Side-chain replacements in a minibinder against a DUF7831 domain-containing protein

The target was a DUF7831 domain-containing protein.

Target sequence: MGFKIRYVKTYTADECRKAPNDIFVFGDNTVGKGKAPGAGQAVIRDEPNAFGVPTKVAPSNAASSFFSDKEEEIELVKSRLRELFKLGRQGKTLVFPEEGIGTGRAKMAEKSPKAFALMMDILENHFGVEFKKKPKRSTSSPSDSMEP

Starting binder sequence: MSEQEIFLKKLLKALDLAEKHGTDADINEPDELVDGKIRIEVAAIFGKDSEKSPFYIPVDASEEEKDKIYEEGIKELRRIIKELEKKLKEKEQ

All structures and effects described here were computed rather than measured, with each effect obtained by comparing predicted interfaces.

The first round replaced E with S at position 29 of the binder, and the variant scored below the starting design. From a binder loop, E29 had rested against A62 of the target. Serine may have been too short to preserve that contact, although the variant had no reliable pose in which to check.

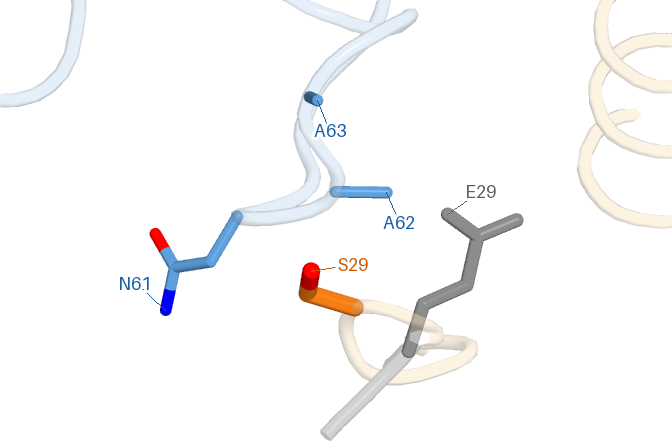
E to S at binder position 29 near target N61, A62 and A63, with the old side chain gray, the new one orange and target residues blue. In every panel, a dashed line is a polar contact in that particular model; a bond that most other predictions lack is treated as absent in the text.

Round two, D to N at position 24 in the first strand, was predicted to strengthen binding. D24 had packed on target G34 and A36 and hydrogen-bonded to the backbone of K35 and A36. N24 gave up the G34 contact but extended the bonding to P37, plausibly because an amide can donate hydrogen bonds as well as accept them. Elsewhere, binder E19 gained a salt bridge to target K35 and binder F46 reached A36, while binder Q4 lost its bond to the S64 backbone. This design became the incumbent.

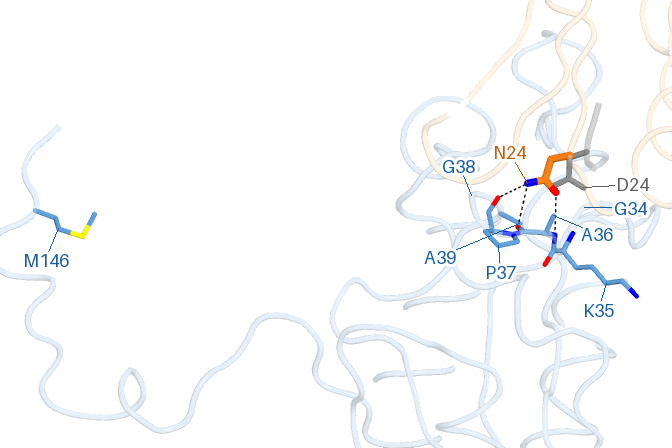
D to N at position 24, beside target G34 to A39.

Round three combined D to N at position 16, A to S at 25 and N to L at 28, and was strongly disfavored by the calculation. Binder A25 and N28 had only grazed the target, whereas D16, in the first helix, had formed a salt bridge with target K33. Losing that charge was a plausible cause, but no dependable pose emerged and the replacements were not separated.

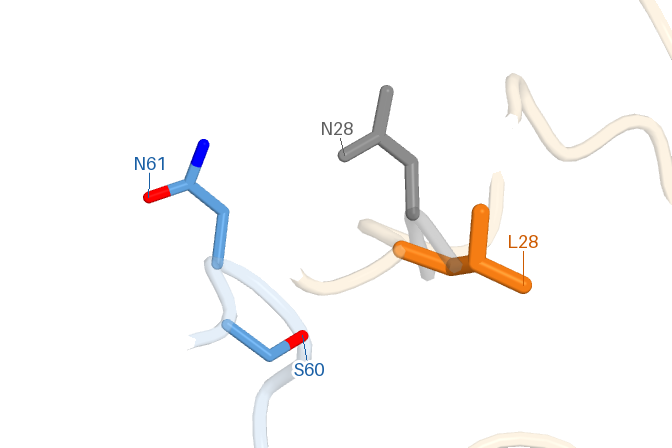
N to L at position 28, overlaid on the earlier pose near target S60 and N61.

In round four, L to I at position 8, L to M at 15 and I to T at 27 together scored far below the incumbent. The helical leucines had packed on the target, L8 on V57 and L15 on K33 and P59, while the backbone of binder I27 had bonded to S60. The new complex was too uncertain to show which change mattered.

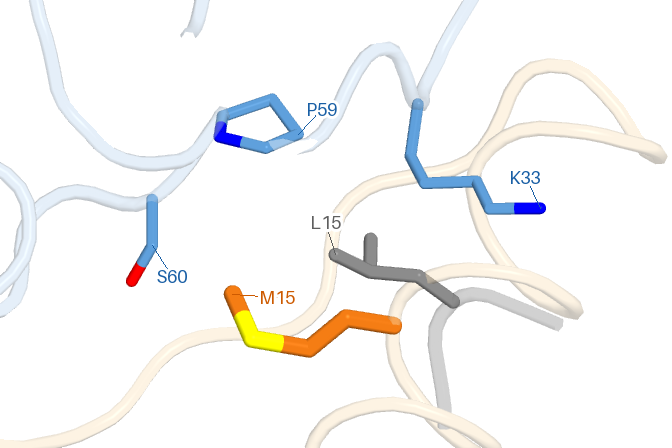
L to M at position 15, overlaid on the earlier pose near target K33, P59 and S60.

Round five tried F to W at position 7, which was predicted to weaken binding greatly. F7 had lain against target A62 from the first helix. The larger indole may have been hard to accommodate in this version of the binder, which could no longer be placed with confidence.

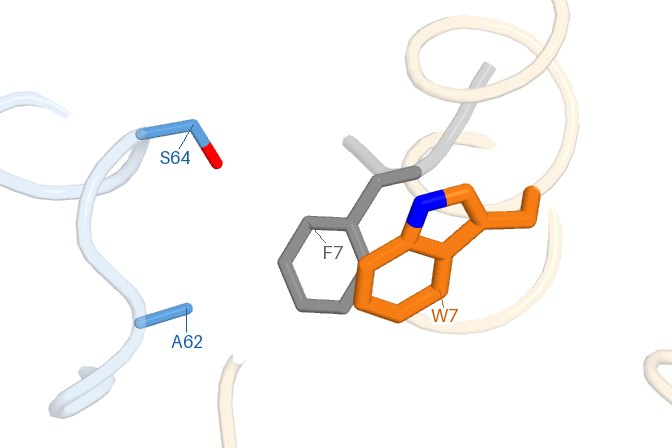
F to W at position 7, overlaid on the earlier pose near target A62 and S64.

The replacement in round six, N to P at position 24, was predicted to be very harmful. No trustworthy pose remained. Proline has no side-chain amide to bond with the target backbone from K35 to P37, and it may also have distorted the strand.

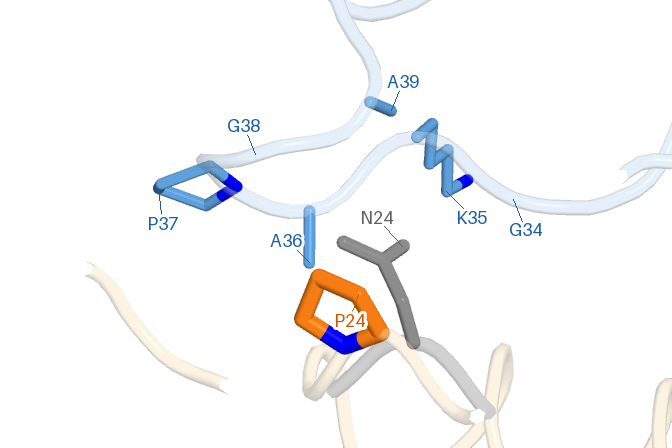
N to P at position 24, overlaid on the earlier pose beside target G34 to A39.

Round seven changed I to V at position 45 and scored below the incumbent, with an uncertain pose. This residue of the third strand had made no consistent contact with the target, so the contacts did not explain the result.

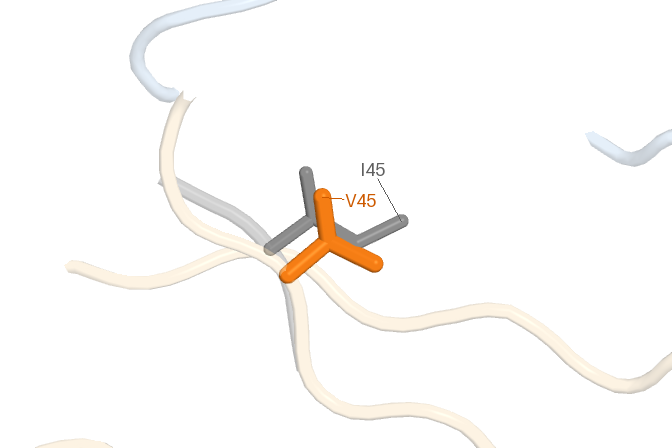
I to V at position 45, with no target residue near enough to draw.

With N to Y at position 24, in round eight, the binder was predicted to bind far more weakly. Its placement again became unreliable. A bulky phenol probably could not reproduce the close hydrogen bonding of the small amide to the target loop.

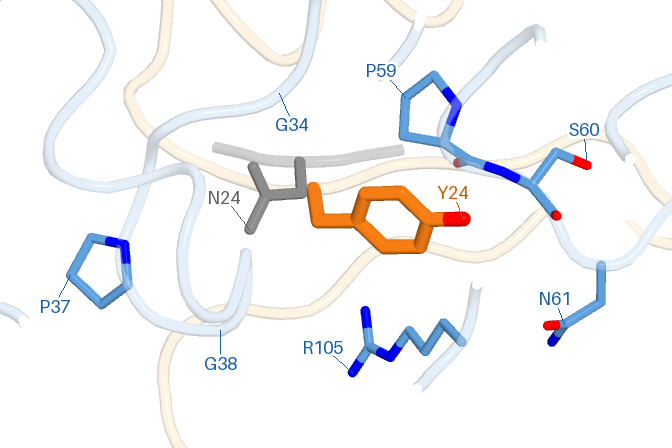
N to Y at position 24, overlaid on the earlier pose among target G34, P37, G38, P59 to N61 and R105.

Round nine, D to L at position 26, was heavily disfavored. From the first strand, D26 had hydrogen-bonded to target S60 and to the backbone of N61. Leucine is similar in shape but cannot make those bonds, a likely reason that no credible pose was found.

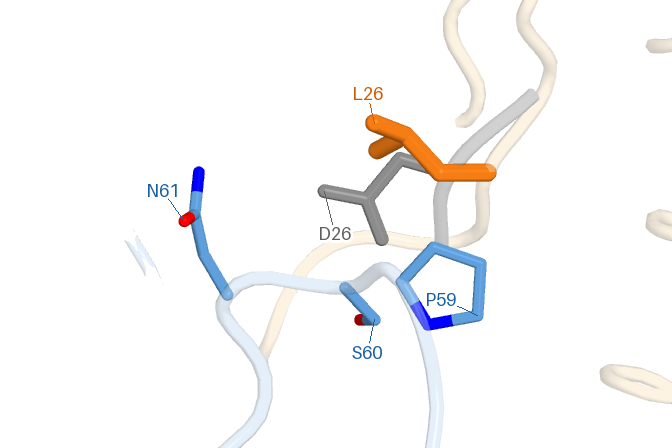
D to L at position 26, overlaid on the earlier pose near target P59, S60 and N61.

Round ten replaced F with L at position 46, and the variant scored far below the incumbent. The ring of F46, in the third strand, had covered target A36 and P37. Aromatic faces pack well on proline, and leucine perhaps offered too little surface, though its pose was unresolved.

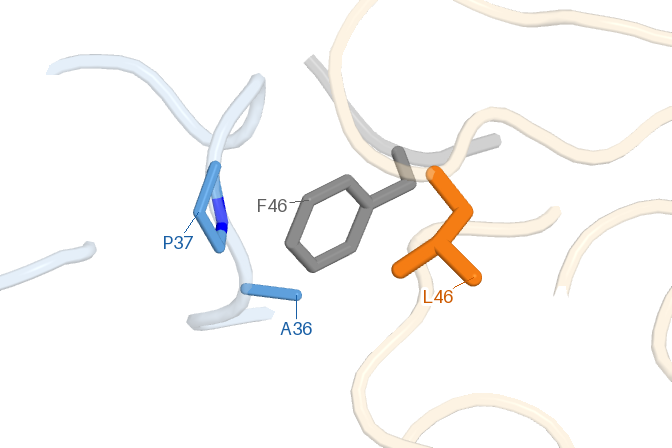
F to L at position 46, overlaid on the earlier pose near target A36 and P37.

Round eleven brought together F to W at position 7, L to N at 15 and E to D at 29, and was predicted to bind much more tightly. Where F7 had touched only target A62, W7 also spread over S60, S64 and S65. N15 kept the K33 contact of the leucine but released P59. D29 retained the packing on A62 and the bond to the A63 backbone that E29 had made in the incumbent, and also packed on A63. Binder F46 lost touch with A36. Because W7 alone had been strongly disfavored, it appeared to depend on one or both companions, and no single replacement could be credited. All three were carried into the new incumbent.

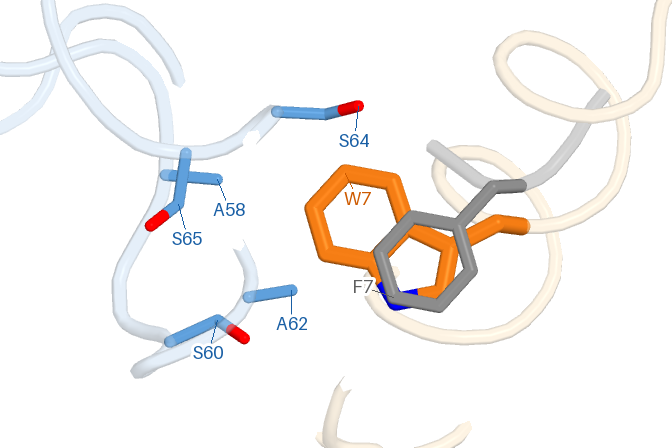
F to W at position 7, with target A58, S60, A62, S64 and S65.

Round twelve introduced D to E at position 26, I to E at 27 and I to V at 45, a combination predicted to be very harmful. Binder D26 and I27 had both bonded to target S60, while I45 had just brushed P37. The longer acid at 26 or the new charge at 27 may have upset that bonding, but the pose was indeterminate and V45 had already been disfavored alone.

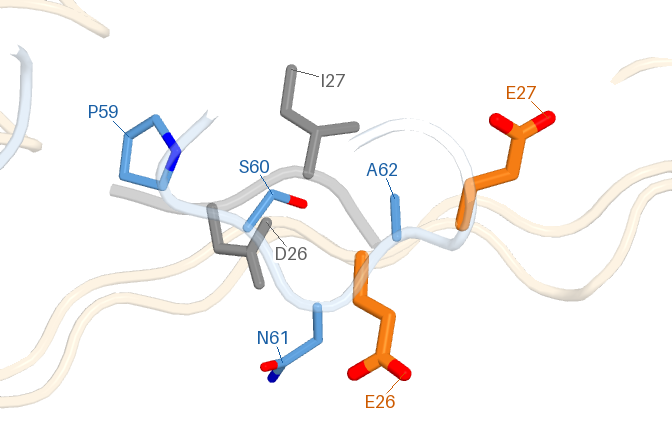
D to E at position 26 and I to E at 27, overlaid on the earlier pose beside target P59 to A62.

In round thirteen, D to E at position 16 was predicted to weaken binding considerably. D16 had paired with target K33, whereas E16 held no lasting contact. Since the charge was unchanged, the salt bridge seemed to depend on side-chain length as well.

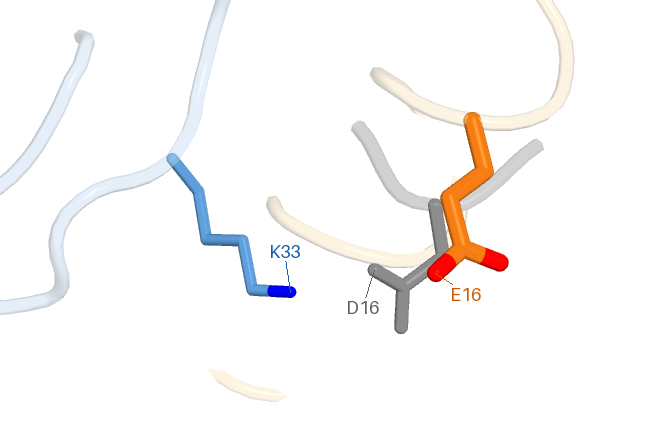
D to E at position 16, with target K33.

Round fourteen joined E to N at position 19, D to I at 26 and F to Y at 46, and scored far below the incumbent without a dependable pose. It removed the charge that paired with target K35 and the carboxylate that bonded to S60 and N61, and added a hydroxyl to the ring on P37. The loss was consistent with round nine, though the individual contributions were unknown.

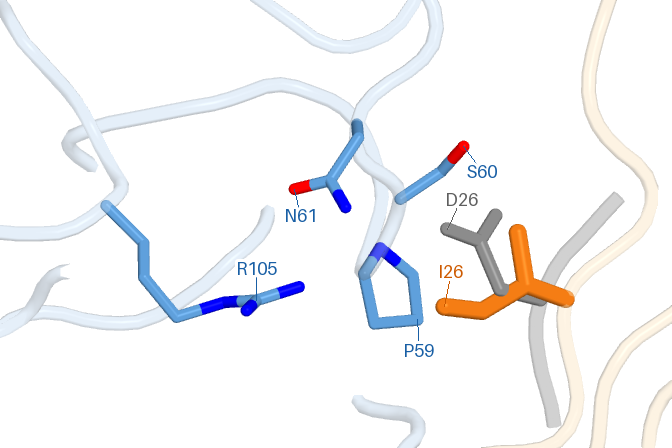
D to I at position 26, overlaid on the earlier pose near target P59 to N61 and R105.

Round fifteen, N to D at position 24, was strongly disfavored by the calculation. The restored aspartate regained target G34 but lost the bond to the P37 backbone, and binder I27 no longer bonded to S60. This mirrored round two and supported the inference that the amide suited this loop better than the acid.

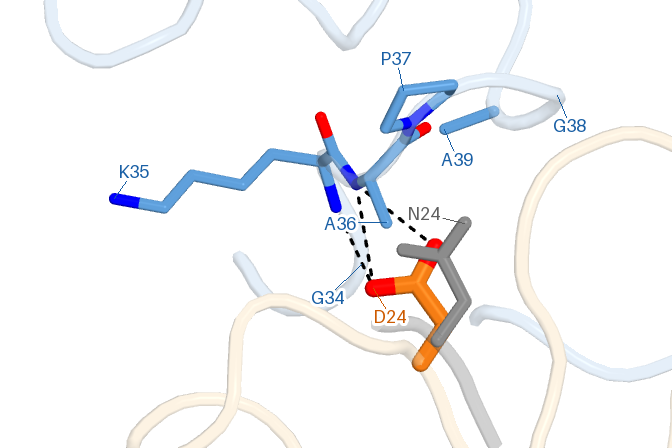
N to D at position 24, beside target G34 to A39.

Round sixteen made the replacements L to M at position 8, N to G at 28 and F to W at 46, and was predicted to bind more tightly. In the incumbent, L8 had scarcely reached target A58, whereas the flexible M8 packed against it. G28, like N28, only skimmed A62, and W46 stayed on P37, while binder W7 lost its S64 contact. Closer packing at position 8 may have helped, but it was not isolated. The variant became the incumbent.

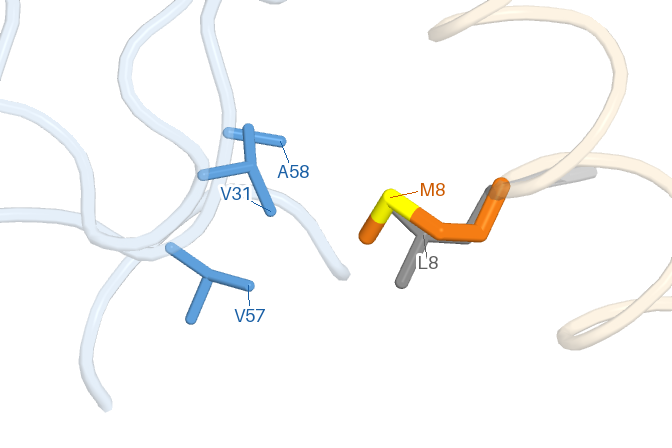
L to M at position 8, with target V31, V57 and A58.

In round seventeen, Q to N at position 4, L to D at 11 and D to N at 26 were together predicted to weaken binding greatly. Binder Q4 had bonded to target S64, and L11 and D26 had both met S60. Shortening the first, charging the second or neutralizing the third could each have contributed, and no convincing pose was available to distinguish them.

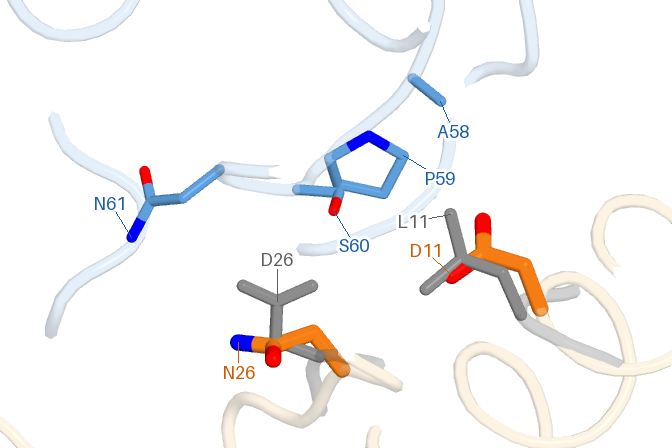
L to D at position 11 and D to N at 26, overlaid on the earlier pose beside target A58 to N61.

The best design was therefore that of round sixteen, which scored far above the start and had a confidently predicted interface. It carried W7, M8, N15, N24, G28, D29 and W46.

Final binder sequence: MSEQEIWMKKLLKANDLAEKHGTNADIGDPDELVDGKIRIEVAAIWGKDSEKSPFYIPVDASEEEKDKIYEEGIKELRRIIKELEKKLKEKEQ

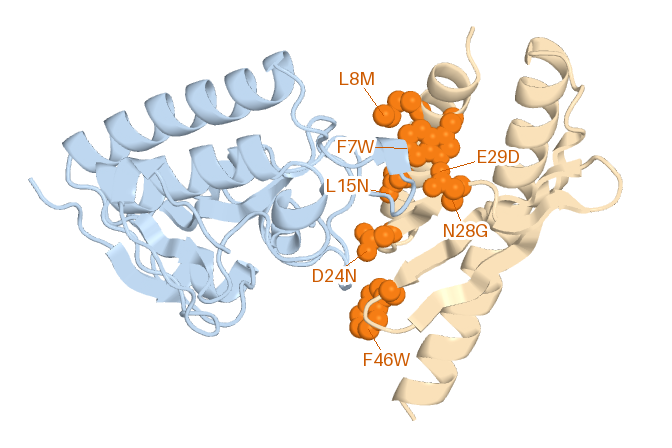
The final complex, with the target pale blue, the binder pale orange and side chains that differ from the start as orange spheres.

Overall, the predictions favored a binder that met the exposed backbone of two target stretches with short polar side chains. Along target K33 to P37, they favored an amide at binder position 24 for the backbone bonds, aspartate at 16 for K33 and a large aromatic ring at 46 for P37. Binder E19, paired with K35 though close to the like-charged target D46, and G47, bonded to P37 through its backbone, completed that side. Along target A58 to S65, they favored aspartate at 26 and an acid at 29, supported by the backbone of I27 and by Q4, W7, M8 and L11 in the first helix. W7 was favored only together with N15 and D29, and M8, G28 and W46 only as a set. The calculations argued against D, P or Y at 24, a hydrophobic residue at 26, glutamate at 16, serine at 29, valine at 45 and leucine at 46.